# A nanobody meets an HPr phosphocarrier protein

Let's begin with a histidine. It stands on a helix of our target, an HPr family phosphocarrier protein from a Planctomycetota bacterium, and our nanobody's side chains gather around its ring. Every structure and binding change we discuss is a computational prediction, not an observation.

Here is the target: MDERTEAERSARIVNTEGLHARPCHDVVSVALEYECEFRVACRGTQVDGRGVMTLMTLGAANGDELVLWARGEGAEELVERVARLVEAGFEQSA

Here is the starting nanobody: EVQLVESGGGLVQAGGSLRLSCAASGFTISGNFVYWYRQAPGKEREWVAAILADGSTDYADSVKGRFTISRDNSKNTVYLQMNSLKPEDTAVYYCNVLRDTSPSGSESYWGQGTQVTVSS

Predicted starting complex, target first:
Amino acid sequence: MDERTEAERSARIVNTEGLHARPCHDVVSVALEYECEFRVACRGTQVDGRGVMTLMTLGAANGDELVLWARGEGAEELVERVARLVEAGFEQSA
Amino acid sequence: EVQLVESGGGLVQAGGSLRLSCAASGFTISGNFVYWYRQAPGKEREWVAAILADGSTDYADSVKGRFTISRDNSKNTVYLQMNSLKPEDTAVYYCNVLRDTSPSGSESYWGQGTQVTVSS
Repeated sequence: MDERTEAERSARIVNTEGLHARPCHDVVSVALEYECEFRVACRGTQVDGRGVMTLMTLGAANGDELVLWARGEGAEELVERVARLVEAGFEQSA
Repeated sequence: EVQLVESGGGLVQAGGSLRLSCAASGFTISGNFVYWYRQAPGKEREWVAAILADGSTDYADSVKGRFTISRDNSKNTVYLQMNSLKPEDTAVYYCNVLRDTSPSGSESYWGQGTQVTVSS
């Protein structure tokens, strides 16, 4: 029913390990705060951004560009928060 | 009902060792992503180690070479072996499981934590 709210943002991976164990945990954890359809694409492959296994299989590496897409309530906030994680190299409270 | 119960924390002198356990019930821990996090007083929760569905492991730089994460599928339990403990390792240690429940996404489960205190 919330098809009117849709957002898309690109972000480039800057951390050495890419979209690996902890980064995937970070992304999924943010996504779970929203009731949005959420997708992550890299190099022409798109996966469910709420699925930890699907994110891991994306195999996104340092230097890859991610396309973040969401639809639903809070979609713009969701993609912005994930983009900030990506651009910060998934550094949290270190 | 899904539950994670951490155990094995305690008071230990610097240079000592502890082994933490994360026992799972209500699901099979193999094939899931299991993480250890810790939170020191007044600090944000920080990642420590992970064991992935395929059994591969990864560690935060601050614990590499001192901590080892492992899984015993017969006991449905993940361990964190902590050696050469330092006062800065003092924290509550939390186990987290991230289960892929596609197409619904993922489910995140946290234990209640176990206190580790390292005295100088």

Numbering runs sequentially along each chain, making our histidine the target's His25. The binder's Tyr37 and Asn96 hydrogen-bond to it, while Tyr35 and Leu98 rest against it. Every substitution is in the binder, and each candidate is built on the running best and compared with it.

## Leucine 98 to asparagine, serine 104 to asparagine

We start in CDR3, where Leu98 lies against the target's His25, Val28 and Val52, and Ser104 grazes its Arg50. The pair is predicted to be very harmful. No reliable binding pose emerges, plausibly because a polar amide suits those valines poorly.

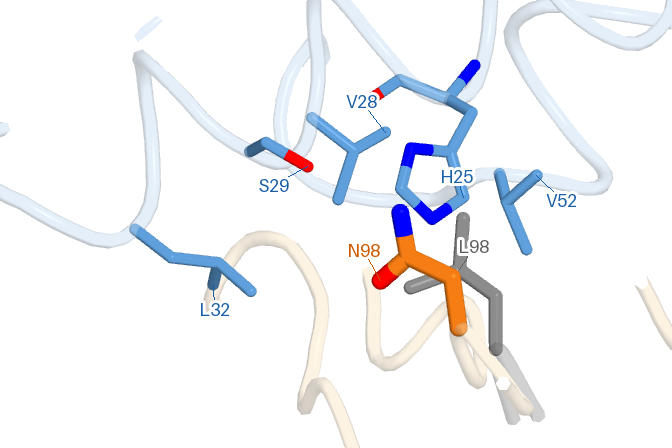
Leucine 98 to asparagine, overlaid on the earlier pose, with the old side chain gray, the new orange, and target residues including His25, Val28 and Val52 blue. Each close-up shows one of several predicted models, with close polar atoms joined by dashes; the text goes by what most predictions agree on, which may be fewer bonds.

## Asparagine 96 to tyrosine, leucine 98 to phenylalanine

Both original residues touch the target's His25, Asn96 through a hydrogen bond. Replacing them is predicted to do great harm, and the binder cannot be placed with confidence. Two added rings may crowd the histidine.

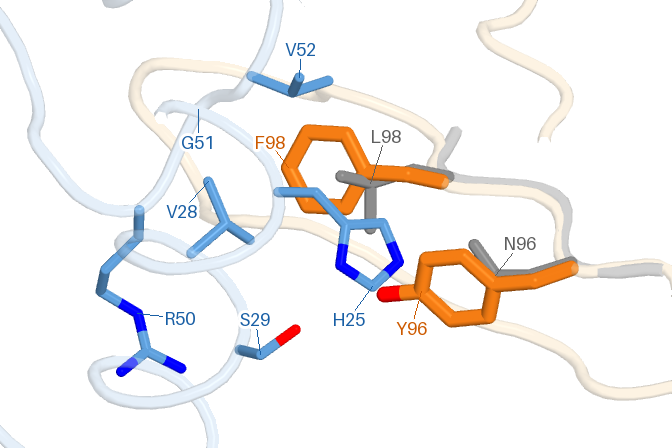
Asparagine 96 to tyrosine and leucine 98 to phenylalanine, overlaid near target His25, Val28 and Val52.

## Leucine 52 to arginine, serine 106 to asparagine

Leu52, in CDR2, touches the target's Ala21, while Ser106, in CDR3, hydrogen-bonds to its backbone at Arg50 and Val52. This candidate is predicted to be strongly harmful. Its pose is uncertain, but arginine puts charge at a nonpolar contact, and asparagine may not fit where serine does.

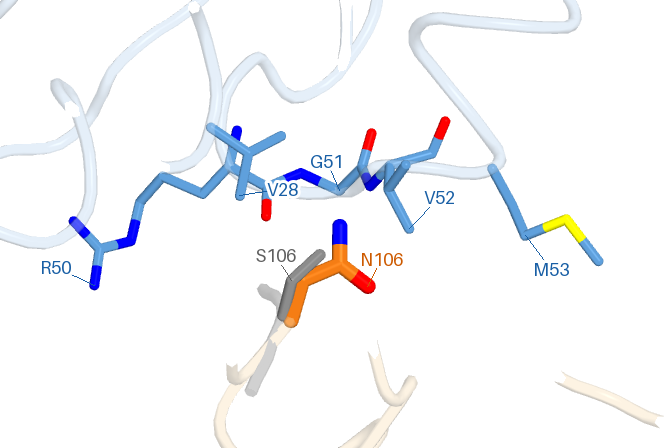
Serine 106 to asparagine, overlaid near target Arg50, Gly51 and Val52.

## Aspartate 58 to histidine, serine 104 to glutamate

Asp58, in CDR2, only brushes the target's His20, as Ser104 does its Arg50. Changing both is predicted to be very harmful, leaving no dependable pose. Such light contacts do not explain so large a loss.

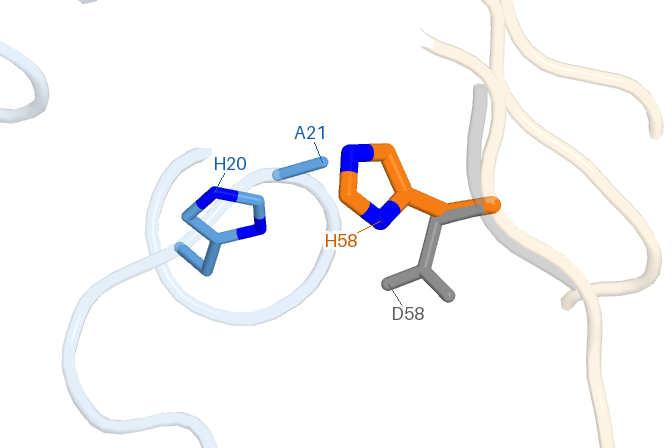
Aspartate 58 to histidine, overlaid near target His20 and Ala21.

## Leucine 52 to isoleucine, aspartate 100 to glutamate

Leu52 sits against the target's Ala21; Asp100, in CDR3, touches its Met53 and hydrogen-bonds to that residue's backbone. These substitutions are predicted to be helpful, and we have a new running best.

Ile52 now meets the target's Met56. Glu100 lies along target Gly51 and Met53, bonding to the backbone of Val52, Met53 and Thr54 and to the Thr54 side chain. The binder's Ser104 also gains a hydrogen bond to target Asp48. Glutamate's extra methylene probably brings its carboxylate within reach of those backbone amides, though isoleucine may share the credit.

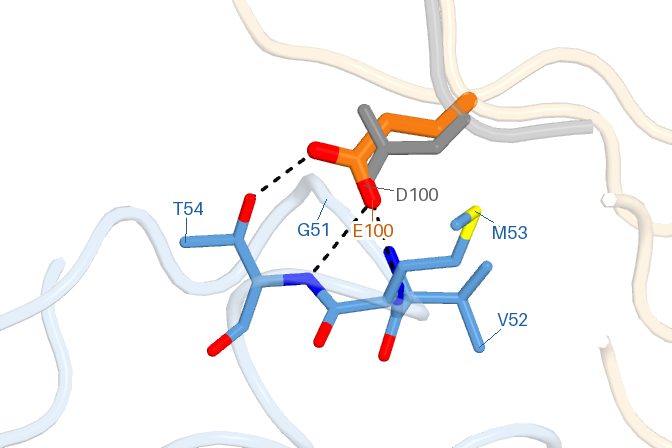
Aspartate 100 to glutamate, with target Gly51, Val52, Met53 and Thr54.

## Glycine 31 to valine, glutamate 100 to leucine

Gly31, in CDR1, skims the target's Met53, and Glu100 holds the bonds we just described. The prediction is a very harmful change, with no trustworthy pose. Leucine's side chain cannot accept hydrogen bonds, which is the likely trouble.

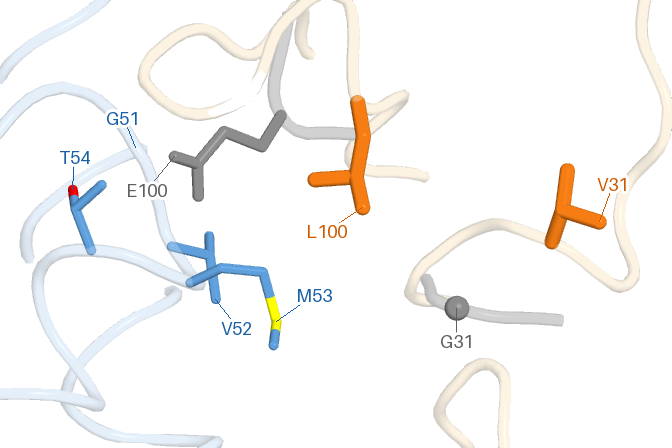
Glycine 31 to valine and glutamate 100 to leucine, with target Gly51 through Thr54.

## Leucine 98 to proline, serine 108 to glycine

Leu98 covers the target's His25, Val28 and Val52, while Ser108, later in CDR3, grazes its Leu32. Together, the substitutions are predicted to be severely harmful. No convincing pose remains; proline restricts the backbone and glycine loosens it, so the loop may change shape.

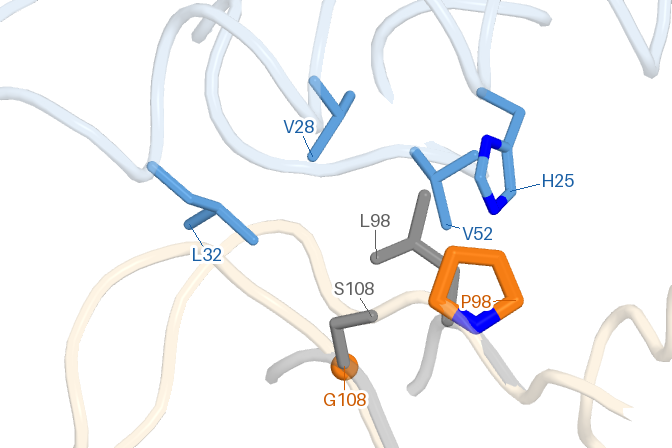
Leucine 98 to proline and serine 108 to glycine, overlaid near target His25, Val28, Leu32 and Val52.

## Leucine 98 to phenylalanine, glutamate 100 to leucine

Leu98 touches the side chain of target Val52, and Glu100 bonds to its backbone. We get another strongly harmful prediction and an unresolved pose. Crowding and lost hydrogen bonds could both contribute.

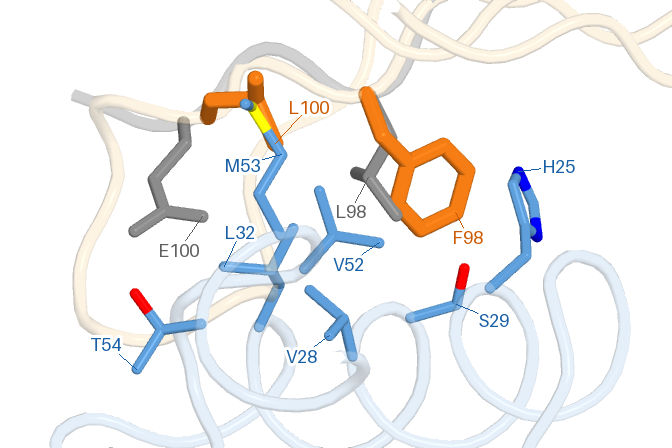
Leucine 98 to phenylalanine and glutamate 100 to leucine, overlaid near target His25, Val52 and Thr54.

## Phenylalanine 33 to threonine, glycine 105 to aspartate

Phe33, in CDR1, presses on the target's Val52, Met53 and Met56. Gly105, in CDR3, lightly touches its Asp48, Arg50 and Gly51. This pair is predicted to be helpful and joins the running best.

Asp105 forms a salt bridge with target Arg50, while Thr33 only brushes the hydrophobic patch. Hydrogen bonds from binder Glu44 to target Ser93 and from binder Ser104 to target Asp48 disappear. The salt bridge may outweigh these losses, or a smaller residue 33 may let its neighbours settle better.

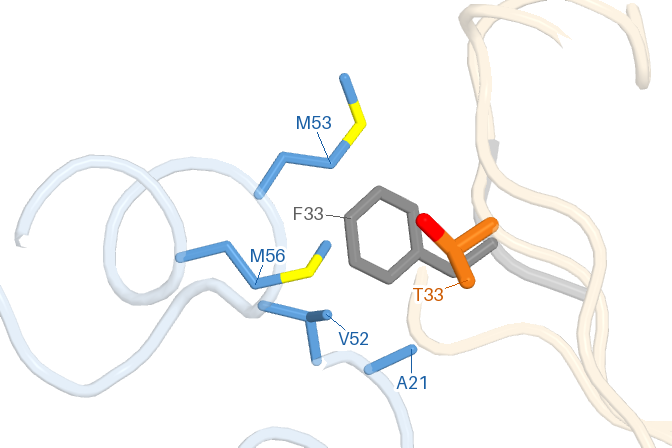
Phenylalanine 33 to threonine, with target Ala21, Val52, Met53 and Met56.

## Threonine 33 to phenylalanine, leucine 98 to phenylalanine

Thr33 sits lightly on that patch, and Leu98 adjoins it at the target's Val52. The predicted effect is very harmful, without a reliable pose. Since earlier designs accommodate Phe33, suspicion falls on Phe98, although it is never tested alone.

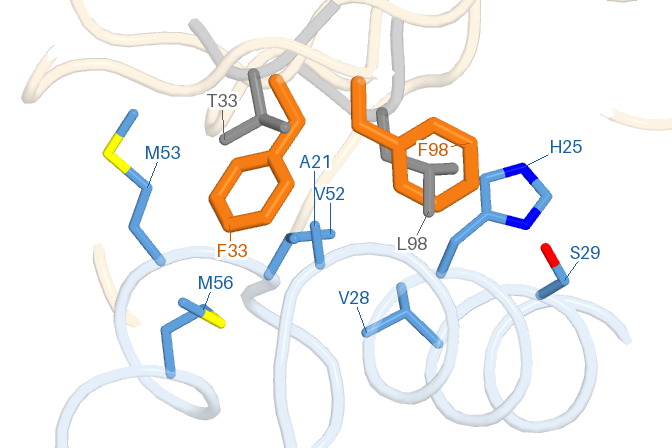
Threonine 33 and leucine 98 to phenylalanine, with target His25, Val28, Val52 and Met56.

## Glycine 31 to alanine, tyrosine 35 to serine

In CDR1, Gly31 grazes the target's Met53, while Tyr35 lies against its Ala21 and His25 and bonds to the Ala21 backbone. This combination is predicted to be highly harmful. The binder finds no clear placement, perhaps because serine is too short to do either of tyrosine's jobs.

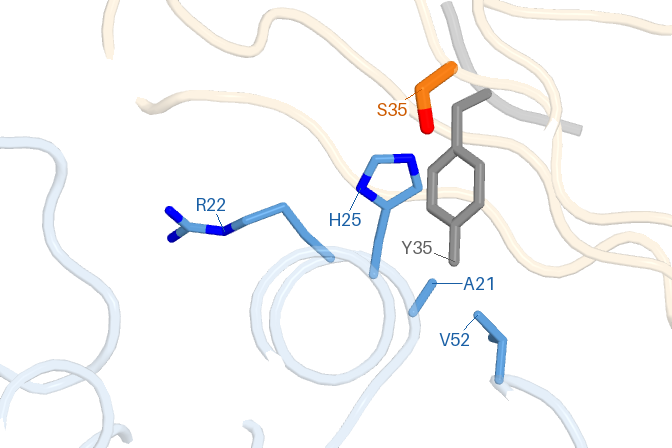
Tyrosine 35 to serine, with target Ala21, Arg22 and His25.

## Aspartate 58 to glutamate, serine 106 to phenylalanine

By now Asp58 hydrogen-bonds to the target's His20, and Ser106 touches its Leu32 while bonding to the Arg50 backbone. Enlarging both is predicted to be very harmful. No firm pose results; phenylalanine lacks the hydroxyl and may push the backbones apart.

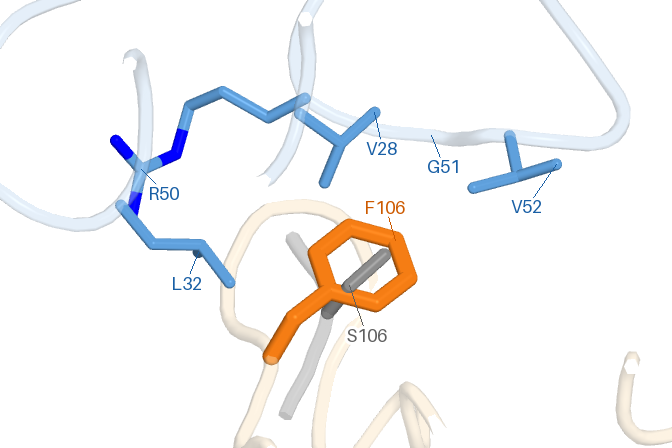
Serine 106 to phenylalanine, with target Val28, Leu32 and Arg50.

## Tyrosine 35 to aspartate, alanine 53 to leucine

Tyr35 spans the target's Ala21 and His25, and the binder's Ala53, in CDR2, just reaches the target's Met53. The substitutions are predicted to be strongly harmful.

Asp35 gains a salt bridge to target Arg22, and Leu53 settles against target Met53. But the binder's Tyr37 loses its hold on His25, and its Ile52 leaves Met56. The new contacts apparently cannot repay that disruption.

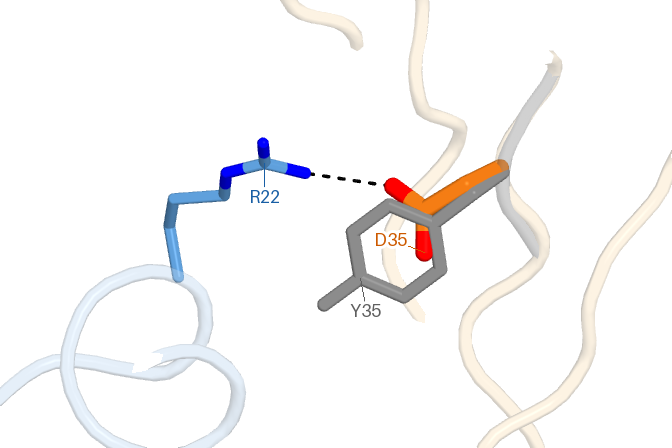
Tyrosine 35 to aspartate beside target Arg22, with the old binder overlaid on the new pose.

## Threonine 101 to tyrosine, serine 106 to proline

Thr101, in CDR3, has no lasting target contact, whereas Ser106 bonds to the target's Arg50 backbone. Here the change is predicted to be very harmful.

Tyr101 finds no steady partner either. Pro106 touches target Leu32 and Arg50 without hydrogen bonds, and the binder's Glu100 loses its bonds to target Thr54. Proline has neither an amide hydrogen nor a hydroxyl, which probably loosens the loop's attachment.

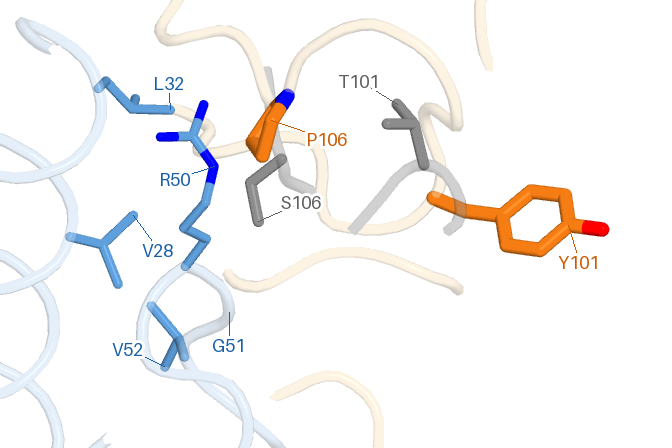
Threonine 101 to tyrosine and serine 106 to proline, with target Leu32, Arg50 and Val52.

## Threonine 33 to phenylalanine, glutamate 100 to aspartate

Thr33 skims the hydrophobic patch, and Glu100 grips the target's backbone from Val52 to Thr54. Restoring both starting residues is predicted to be highly harmful.

Phe33 regains its packing, but the binder's Ile52 loses target Met56, and Asp100 hydrogen-bonds only to the Val52 backbone. Shorter reach is a likely cause, and the ring may also displace Ile52.

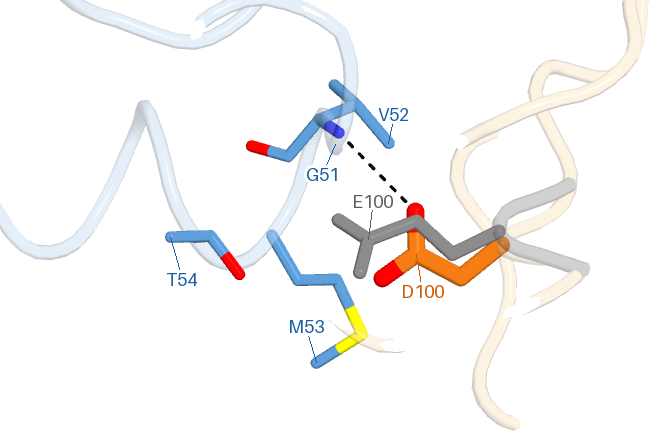
Glutamate 100 to aspartate, with target Gly51 through Thr54.

## Threonine 33 to arginine, isoleucine 52 to leucine

Thr33 makes only glancing contacts, while Ile52 rests on the target's Ala21 and Met56. The prediction for this pair is very harmful.

Arg33 now lies against Met56, Leu52 keeps only Ala21, and the binder's Tyr35 shifts its packing from target Ala21 to Arg22. A large residue 33 may again disturb its neighbours.

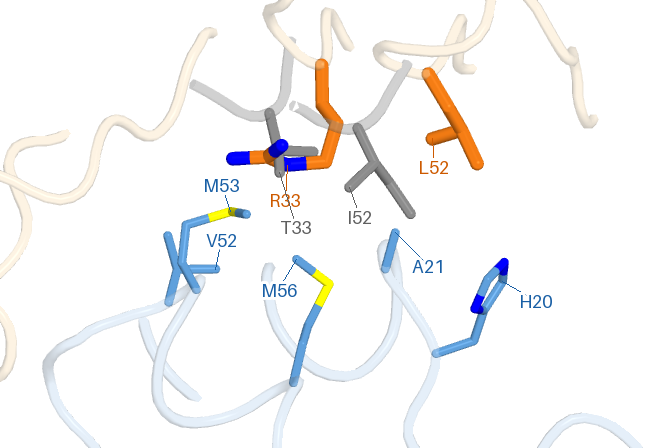
Threonine 33 to arginine and isoleucine 52 to leucine, with target Ala21, Met53 and Met56.

## Aspartate 105 to glycine, serine 108 to proline

Asp105 holds the salt bridge to the target's Arg50, and Ser108 now lacks a steady contact. This candidate is predicted to be helpful and becomes the running best.

Gly105 merely grazes target Asp48 and Arg50, Pro108 brushes target Leu32, and the binder's Ser104 recovers its bond to Asp48. Proline may steady the loop, and the salt bridge appears dispensable here.

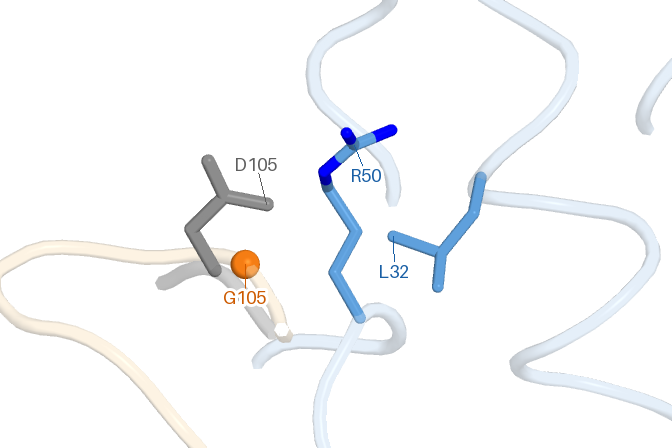
Aspartate 105 to glycine, with target Leu32 and Arg50.

## Serine 106 to lysine, proline 108 to valine

Ser106 bonds to the target's Arg50 backbone and rests on its Leu32, which Pro108 lightly touches. Replacing them is predicted to be severely harmful. The pose becomes uncertain, perhaps because lysine is too long for serine's place.

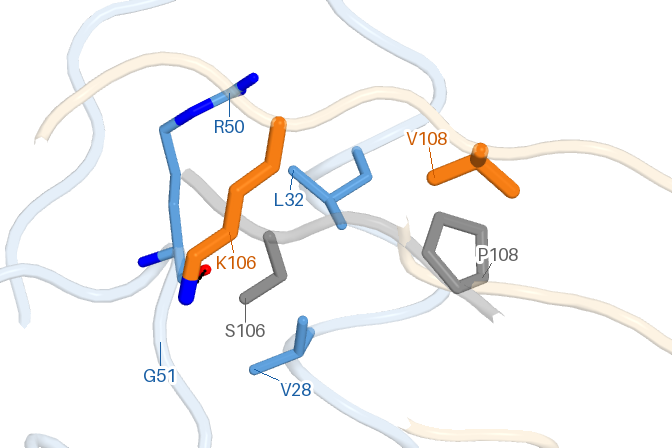
Serine 106 to lysine and proline 108 to valine, with target Val28, Leu32 and Arg50.

## What this target wants

Our overall best carries phenylalanine 33 to threonine, leucine 52 to isoleucine, aspartate 100 to glutamate and serine 108 to proline. Its interface is confidently modelled, and it is predicted to bind far better than the start.

Here is its sequence: EVQLVESGGGLVQAGGSLRLSCAASGFTISGNTVYWYRQAPGKEREWVAAIIADGSTDYADSVKGRFTISRDNSKNTVYLQMNSLKPEDTAVYYCNVLRETSPSGSEPYWGQGTQVTVSS

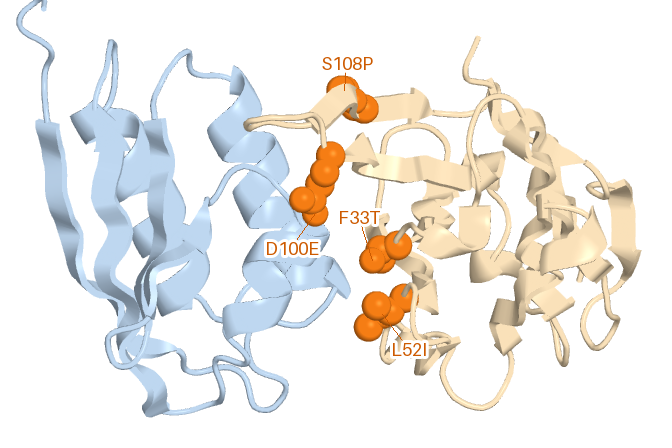
The whole final complex, with the target pale blue, the binder pale orange and side chains that differ from the start as orange spheres.

Because the substitutions come in pairs, lessons about single positions remain inferences. Around the target's His25, the predictions favor hydrogen bonds from the binder's Tyr37 and Asn96, an aromatic Tyr35, and an aliphatic Leu98 that also covers target Val28 and Val52. Nearby, binder Trp47 rests on target Arg22, and binder Asp58 bonds to target His20.

Along the target's backbone from Arg50 to Thr54, they favor polar partners of suitable length: a far-reaching glutamate at binder position 100 and a small serine at 106, with Ser104 bonding to target Asp48. By the target's methionines, they favor isoleucine at 52 alongside a modest threonine at 33.

They disfavor rings, amides or proline at 98, a shortened or nonpolar residue at 100, bulk or proline at 106, and a small replacement for Tyr35. In these predictions, close fit and hydrogen bonds to the target's backbone are safer guides than an added salt bridge.